Designing a minibinder against a (2Fe-2S) ferredoxin domain protein

The surface this binder covers is a patch of beta strands, the loops beside them and an extended stretch near the N-terminus. It belongs to a (2Fe-2S) ferredoxin domain-containing protein from Planctomycetota. All structures and binding outcomes here are computer predictions, not measurements.

Target sequence: MTSDQDSAAPAAPLTTKVKPPAQILFCKGCCCGKTERGLPEVPVDRLKAIWKSEKLNKGVQLTISGCLGPCDLPNVAVVVTPQGTEWYGRLDGDAHYDAIIDWARACLAEGSALPMPKSLEPNRFERF

Starting binder, 64 residues: GNYTAEELAEILAKNPSEGEVQVLVAEAFNFGQLELAEREMMKNPRYRRIFKRFAKKHYGIDVQ

Computed backbone of the complex, before any changes:
């Protein structure tokens, strides 16, 4: 056996995908998005459509997840960046989701993970 | 990254939900700790399945 047969690449990293500067996860399940229980909608179709049409995944990766745990603060989103993880709860209505969408647009334009808008600071909470 | 192997193992020992495991994978991806997360999660078939499915869907990773 010669190194020509062993000259295959050294152990590759687990991912070849170019990582965007941020990822946002929206909780959908358990309580989040249960409008039949009088809880706020998670506008999943709208979020996916905007992310696709504006190619926002190059700036902020969109993930729609199942229940993320905190069922007493619906609706929940988690923002993950190399600087840390931030949890946002009580998301309700277009103003909150529009602010998140605008934040994602800004991250894409800047090519970096910008701070979440100040208007969402009251929704921030400590998980753990 | 945010976790040592010991810390991640302690978190996983508390039997986190699938959603919580997905957040841990997302953290590992964004902190540059995917190899660490893979090693710890592959020790348990449930976490292995969650890791493999989530990483393939969202990051394009095929793990063995």
């Amino acid at each position: 056996m010669t190194s020509d047969q062993d000259s295959a690449a050294p152990a590759a990293p687990l991912t070849t995908k170019v990582k965007p500067p941020a990822q946002i996860l929206f909780c959908k399940g358990c309580c989040c998005g249960k409008t039949e229980r009088g809880l706020p909608e998670v506008p999943v179709d709208r979020l996916k459509a905007i992310w696709k049409s504006e190619k926002l995944n190059k700036g902020v990766q969109l993930t729609i997840s199942g229940c993320l745990g905190p069922c007493d603060l619906p609706n929940v989103a988690v923002v993950v960046t190399p600087q840390g993880t931030e949890w946002y709860g009580r998301l309700d209505g277009d103003a909150h989701y529009d602010a998140i969408i605008d934040w994602a647009r800004a991250c894409l334009a800047e090519g970096s993970a910008l701070p979440m808008p100040k208007s969402l600071e009251p929704n921030r909470f400590e998980r753990f | 990254g945010n976790y040592t192997a010991e810390e991640l193992a302690e978190i996983l020992a508390k039997n986190p939900s699938e959603g919580e495991v997905q957040v841990l994978v997302a953290e590992a991806f964004n902190f540059g700790q995917l190899e660490l997360a893979e090693r710890e999660m592959m020790k348990n078939p449930r976490y292995r399945r969650i890791f493999k499915r989530f990483a393939k869907k969202h990051y394009g990773i095929d793990v063995q």

The binder's second helix lies across the strands, its third meets target L14, and its fourth reaches target Q23, L25, Q61 and T63. Every substitution is in the binder, and each mutant is compared with the parent sequence, the best design up to that point.

Can I order E38->R without worrying about losing binding? Yes, predicted binding improves greatly. In the third helix, glutamate only rests against target L14. Arginine keeps that contact, reaches target A11 and hydrogen bonds to the backbone of target A12. Its long hydrogen-bond-donating side chain probably suits the exposed carbonyls of this extended stretch. R38 joins the parent sequence.

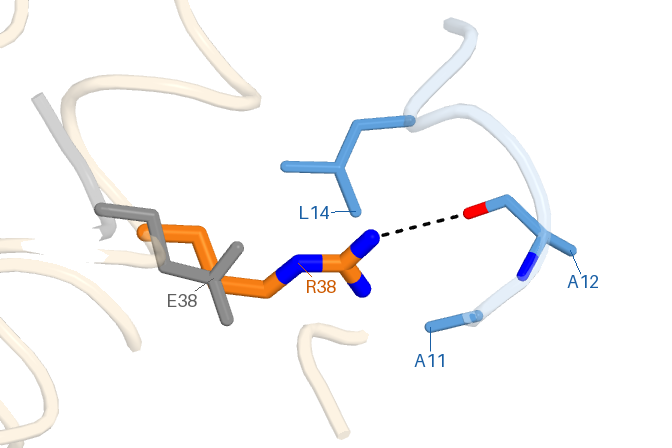
E38->R beside target A11, A12 and L14, with the old side chain gray, the new one orange and target residues blue. Throughout, dashed lines are the polar contacts of just the one model drawn; only those that persist from model to model count as bonds in the text.

Does I61->Q weaken or strengthen binding? Neither, the prediction is steady. This loop isoleucine touches target L14, T15 and T16. Glutamine gives up T16 but hydrogen bonds to the T15 backbone, apparently an even trade. I61 stays.

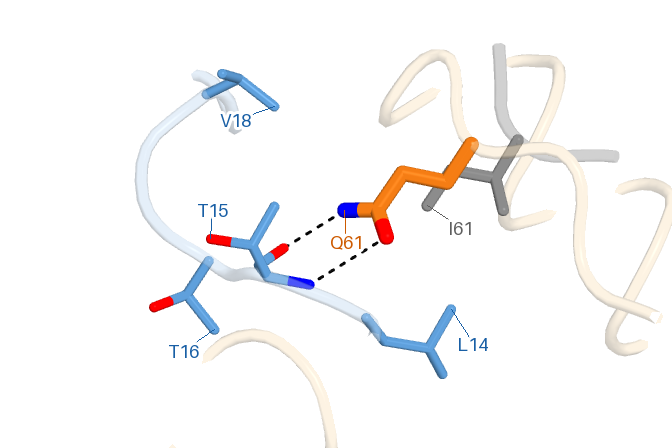
I61->Q with target L14, T15, T16 and V18.

How would N30->Q change the interaction? It is predicted to strengthen it. In the second helix, asparagine lies against target V80 and T81 and bonds to the T81 backbone. Glutamine instead hydrogen bonds to target Q23 and the target P20 backbone, and also touches target P82. The extra carbon seems to let it bridge both sides of this site. Q30 is carried forward.

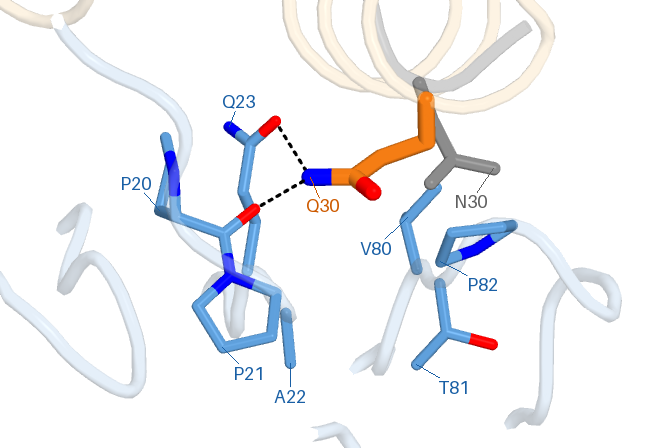
N30->Q among target P20, Q23, V80, T81 and P82.

Can I order G60->D without losing binding? Yes, binding is expected to hold steady. The loop glycine has no lasting target contact, and aspartate only grazes target T16 and V18, probably too lightly to matter. The parent sequence is unchanged.

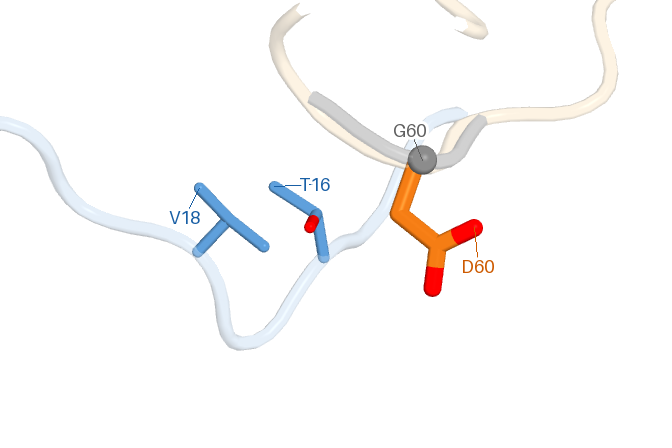
G60->D near target T16 and V18.

Does A55->L weaken or strengthen binding? Neither, according to the prediction. This fourth-helix position makes no consistent target contact with either side chain, so the added hydrophobic bulk has no partner there. A55 remains.

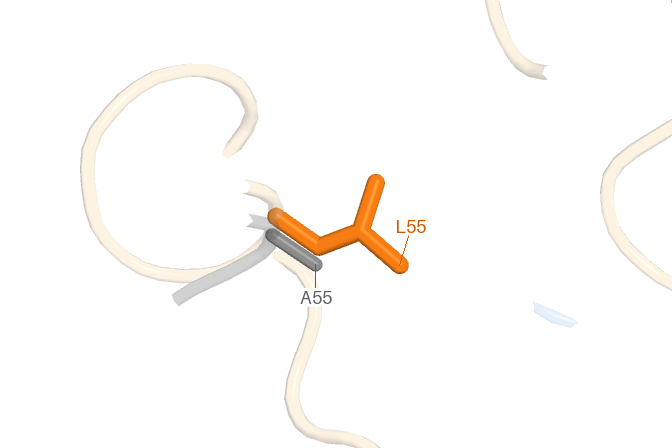
A55->L, with no target residue close enough to draw.

How would Q22->E, F29->H and H58->Y together change the interaction? They are predicted to weaken it greatly. Binder position 22 keeps its hydrogen bond to target S65, but H29 exchanges target T16 and P20 for K19. Y58 still touches target Q61 and T63, yet loses histidine's hydrogen bonds to both. Those bonds may matter, though this mutant cannot separate the three effects. None is kept.

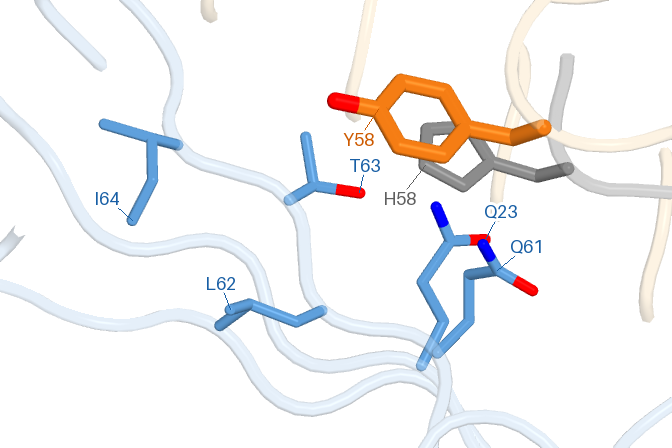
H58->Y with target Q23, Q61 and T63.

Can I order F51->Y without losing binding? No, predicted binding drops. The fourth-helix phenylalanine brushes target L14, while tyrosine makes no stable contact. Binder E35 also lets go of target L14, and binder R38 loses its bond to target A12. The added hydroxyl may unsettle the nonpolar seat for that stretch of target. F51 stays.

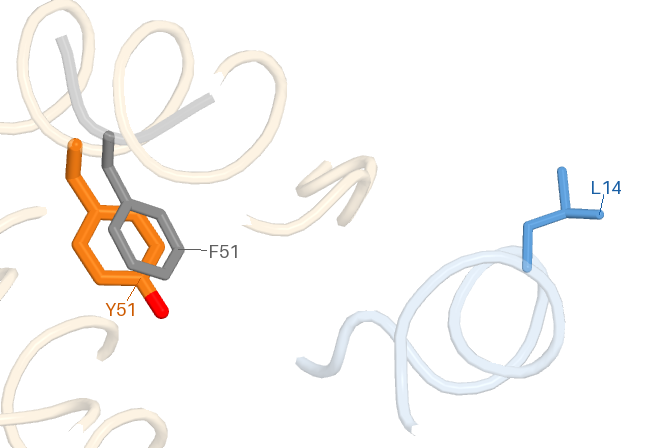
F51->Y beside target L14.

Do E20->D, Q22->Y and E35->R together weaken or strengthen binding? They weaken it sharply in the prediction. The shorter D20 keeps the salt bridge to target R127 but no longer reaches target L68 and G69. Y22 leans on target S65 without the former hydrogen bond. R35 abandons packing and backbone bonding at target L14 and just skims target A9. The whole binder shifts too, so no single substitution can be blamed, and all are discarded.

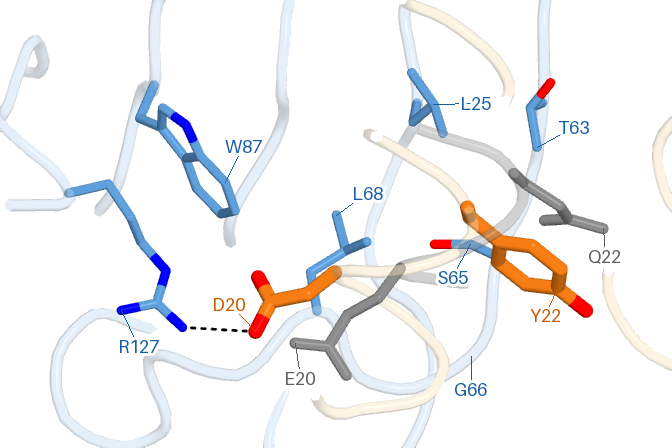
E20->D and Q22->Y with target S65, L68 and R127.

How would Q30->Y, A55->L and G60->D together change the interaction? They are predicted to strengthen it. Y30 gives up glutamine's hydrogen bond to target Q23, but bonds to the backbones of target P20 and A22 and spreads its ring across target P21, A22, Q23, V80, T81 and P82. L55 still has no lasting contact, and D60 meets target V18. Those two were each neutral alone, making tyrosine the likeliest cause, although it is not tested by itself. All three enter the parent sequence.

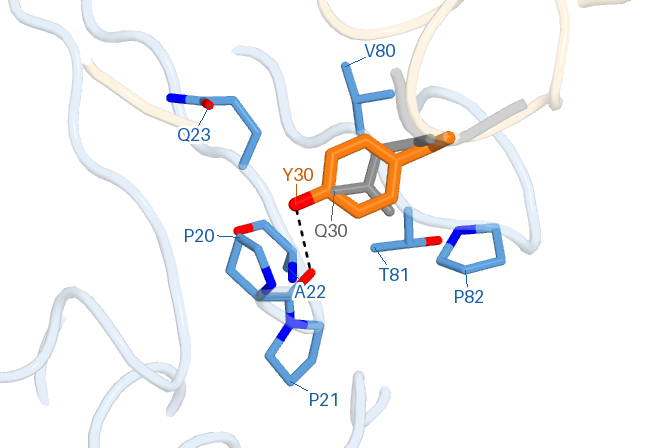
Q30->Y among target P20, P21, A22, Q23, V80, T81 and P82.

Can I order L34->R without losing binding? Yes, predicted binding is about the same. The third-helix leucine sits against target L14. Arginine preserves that contact, plausibly through its aliphatic stem, and adds a hydrogen bond to the L14 backbone for no evident gain. L34 is retained.

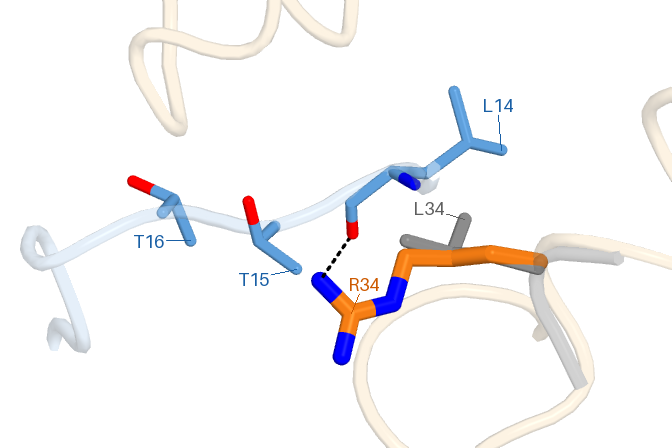
L34->R with target L14, T15 and T16.

Do G19->Q, Q22->N and E27->A together weaken or strengthen binding? They are predicted to weaken it. In these second-helix substitutions, Q19 presses on target G66 and C67 where glycine made only glancing contact. The shorter N22 loses the hydrogen bond to target S65, and A27 loses the one to target T85 and hardly reaches target V80. Binder S17 and E20 also lose contacts along target C67 to G69. Crowding or lost bonds could be responsible, and the set is dropped.

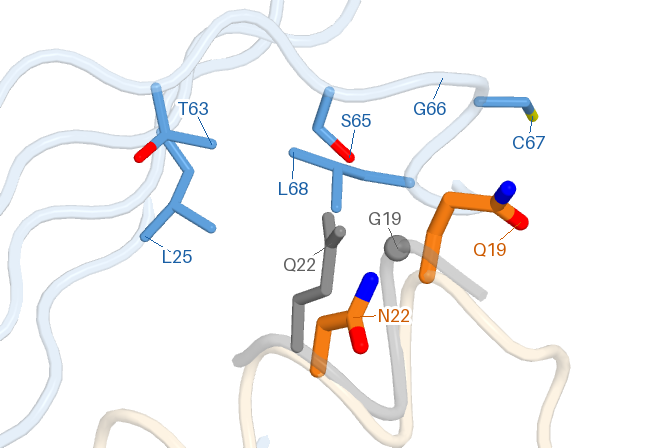
G19->Q and Q22->N near target S65, G66, C67 and L68.

How would F31->Y change the interaction? The prediction shows little change. Both rings lie on target G84 from the second helix, and tyrosine adds hydrogen bonds to the side chain and backbone of target T85. The contacts do not explain why these bring no benefit. F31 stays.

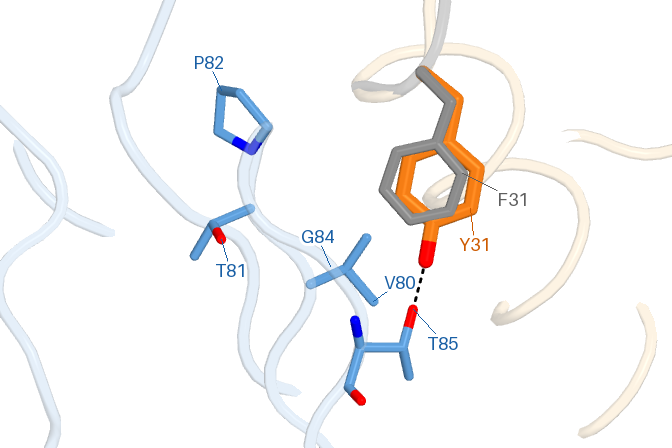
F31->Y with target P82, G84 and T85.

Can I order E27->W without losing binding? No, binding is predicted to fall. Glutamate rests on target V80 and hydrogen bonds to target T85, whereas tryptophan scarcely meets either despite its size. Alanine lost the same bond, suggesting that this spot favors a polar group with the right reach. E27 remains.

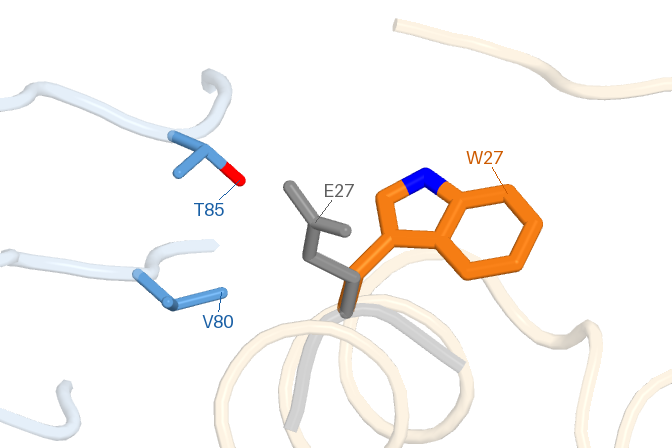
E27->W beside target V80 and T85.

Does Q22->E alone weaken or strengthen binding? Neither, predicted binding holds. Glutamate has glutamine's length and keeps the hydrogen bond to target S65. This points toward F29->H or H58->Y as the source of the earlier triple mutant's loss, although the parent sequence has since changed. Q22 is kept.

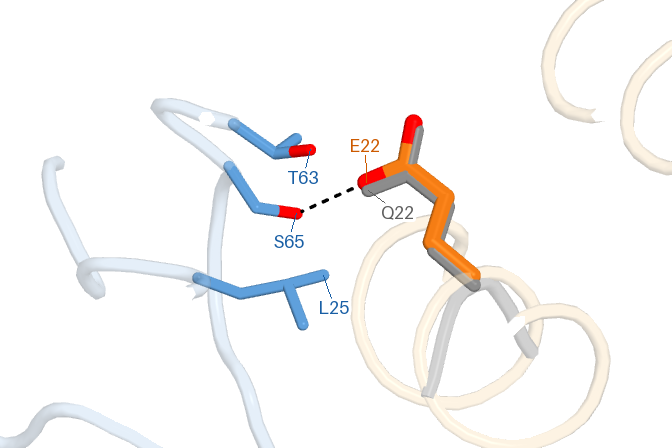
Q22->E with target L25, T63 and S65.

How would F29->L, F54->V and I61->L together change the interaction? They are predicted to weaken it severely. L29 keeps target T16 and adds K19, while binder L61 trades target L14 for T15. In the fourth helix, V54 loses all of phenylalanine's packing on target Q23, L25 and T63. That gap over the strands is the leading suspect, but it is not isolated. The parent sequence stands.

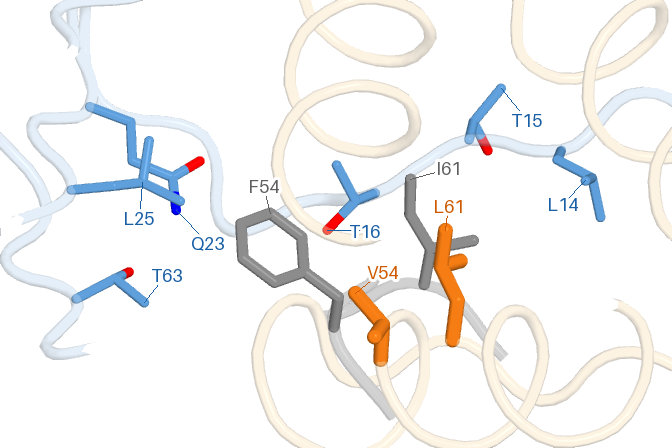
I61->L and F54->V with target L14, T15, T16, Q23, L25 and T63.

Can I order Y30->F without losing binding? Yes, binding is expected to stay level. Phenylalanine cannot make tyrosine's backbone hydrogen bonds, but it covers the same site, from target P20 through Q23 and V80 through P82. The ring therefore seems to matter more than the hydroxyl. Y30 remains.

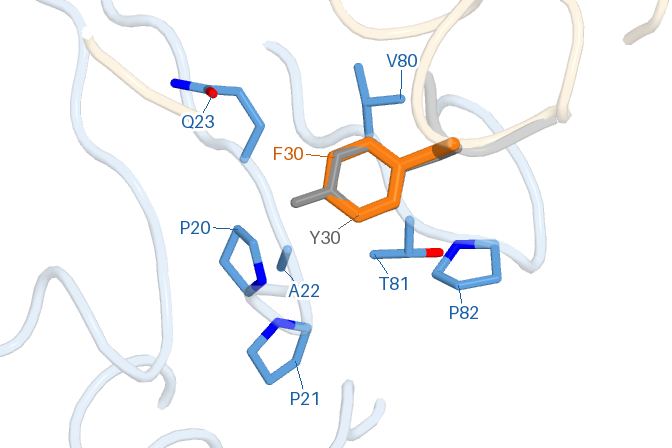
Y30->F among target P20, P21, A22, Q23, V80, T81 and P82.

The best design overall carries N30->Y, E38->R, A55->L and G60->D relative to the start. It is predicted to bind far better than the starting binder, with a confidently modelled interface.

Final binder: GNYTAEELAEILAKNPSEGEVQVLVAEAFYFGQLELARREMMKNPRYRRIFKRFLKKHYDIDVQ

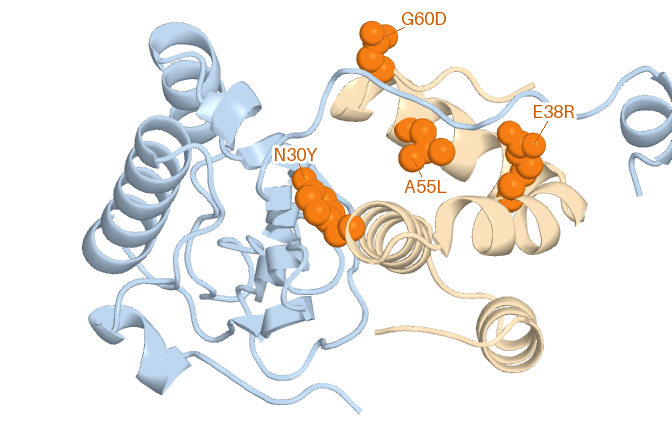
The final complex, with the target pale blue, the binder pale orange and side chains that differ from the start as orange spheres.

What does this target want from a binder? The predictions favor an aromatic ring, tyrosine or phenylalanine, at binder position 30, between the target's P20 to Q23 and V80 to P82 segments. They favor arginine at binder 38 to hold the target A12 backbone, phenylalanine at 51 beside target L14, and glutamate at 27 for target T85.

With less certainty, since the evidence comes from combined substitutions, they favor keeping binder F54 over the strands, H58 bonded to target Q61 and T63, and E20 against target L68 and R127. Glutamine and glutamate both serve at binder 22, facing target S65. Binder positions 31, 34, 55, 60 and 61 tolerate the single substitutions tried, and extra hydrogen bonds at 31, 34 and 61 bring no predicted gain. The predictions argue against tyrosine at 51, tryptophan at 27, and combinations that strip away established packing or hydrogen bonds.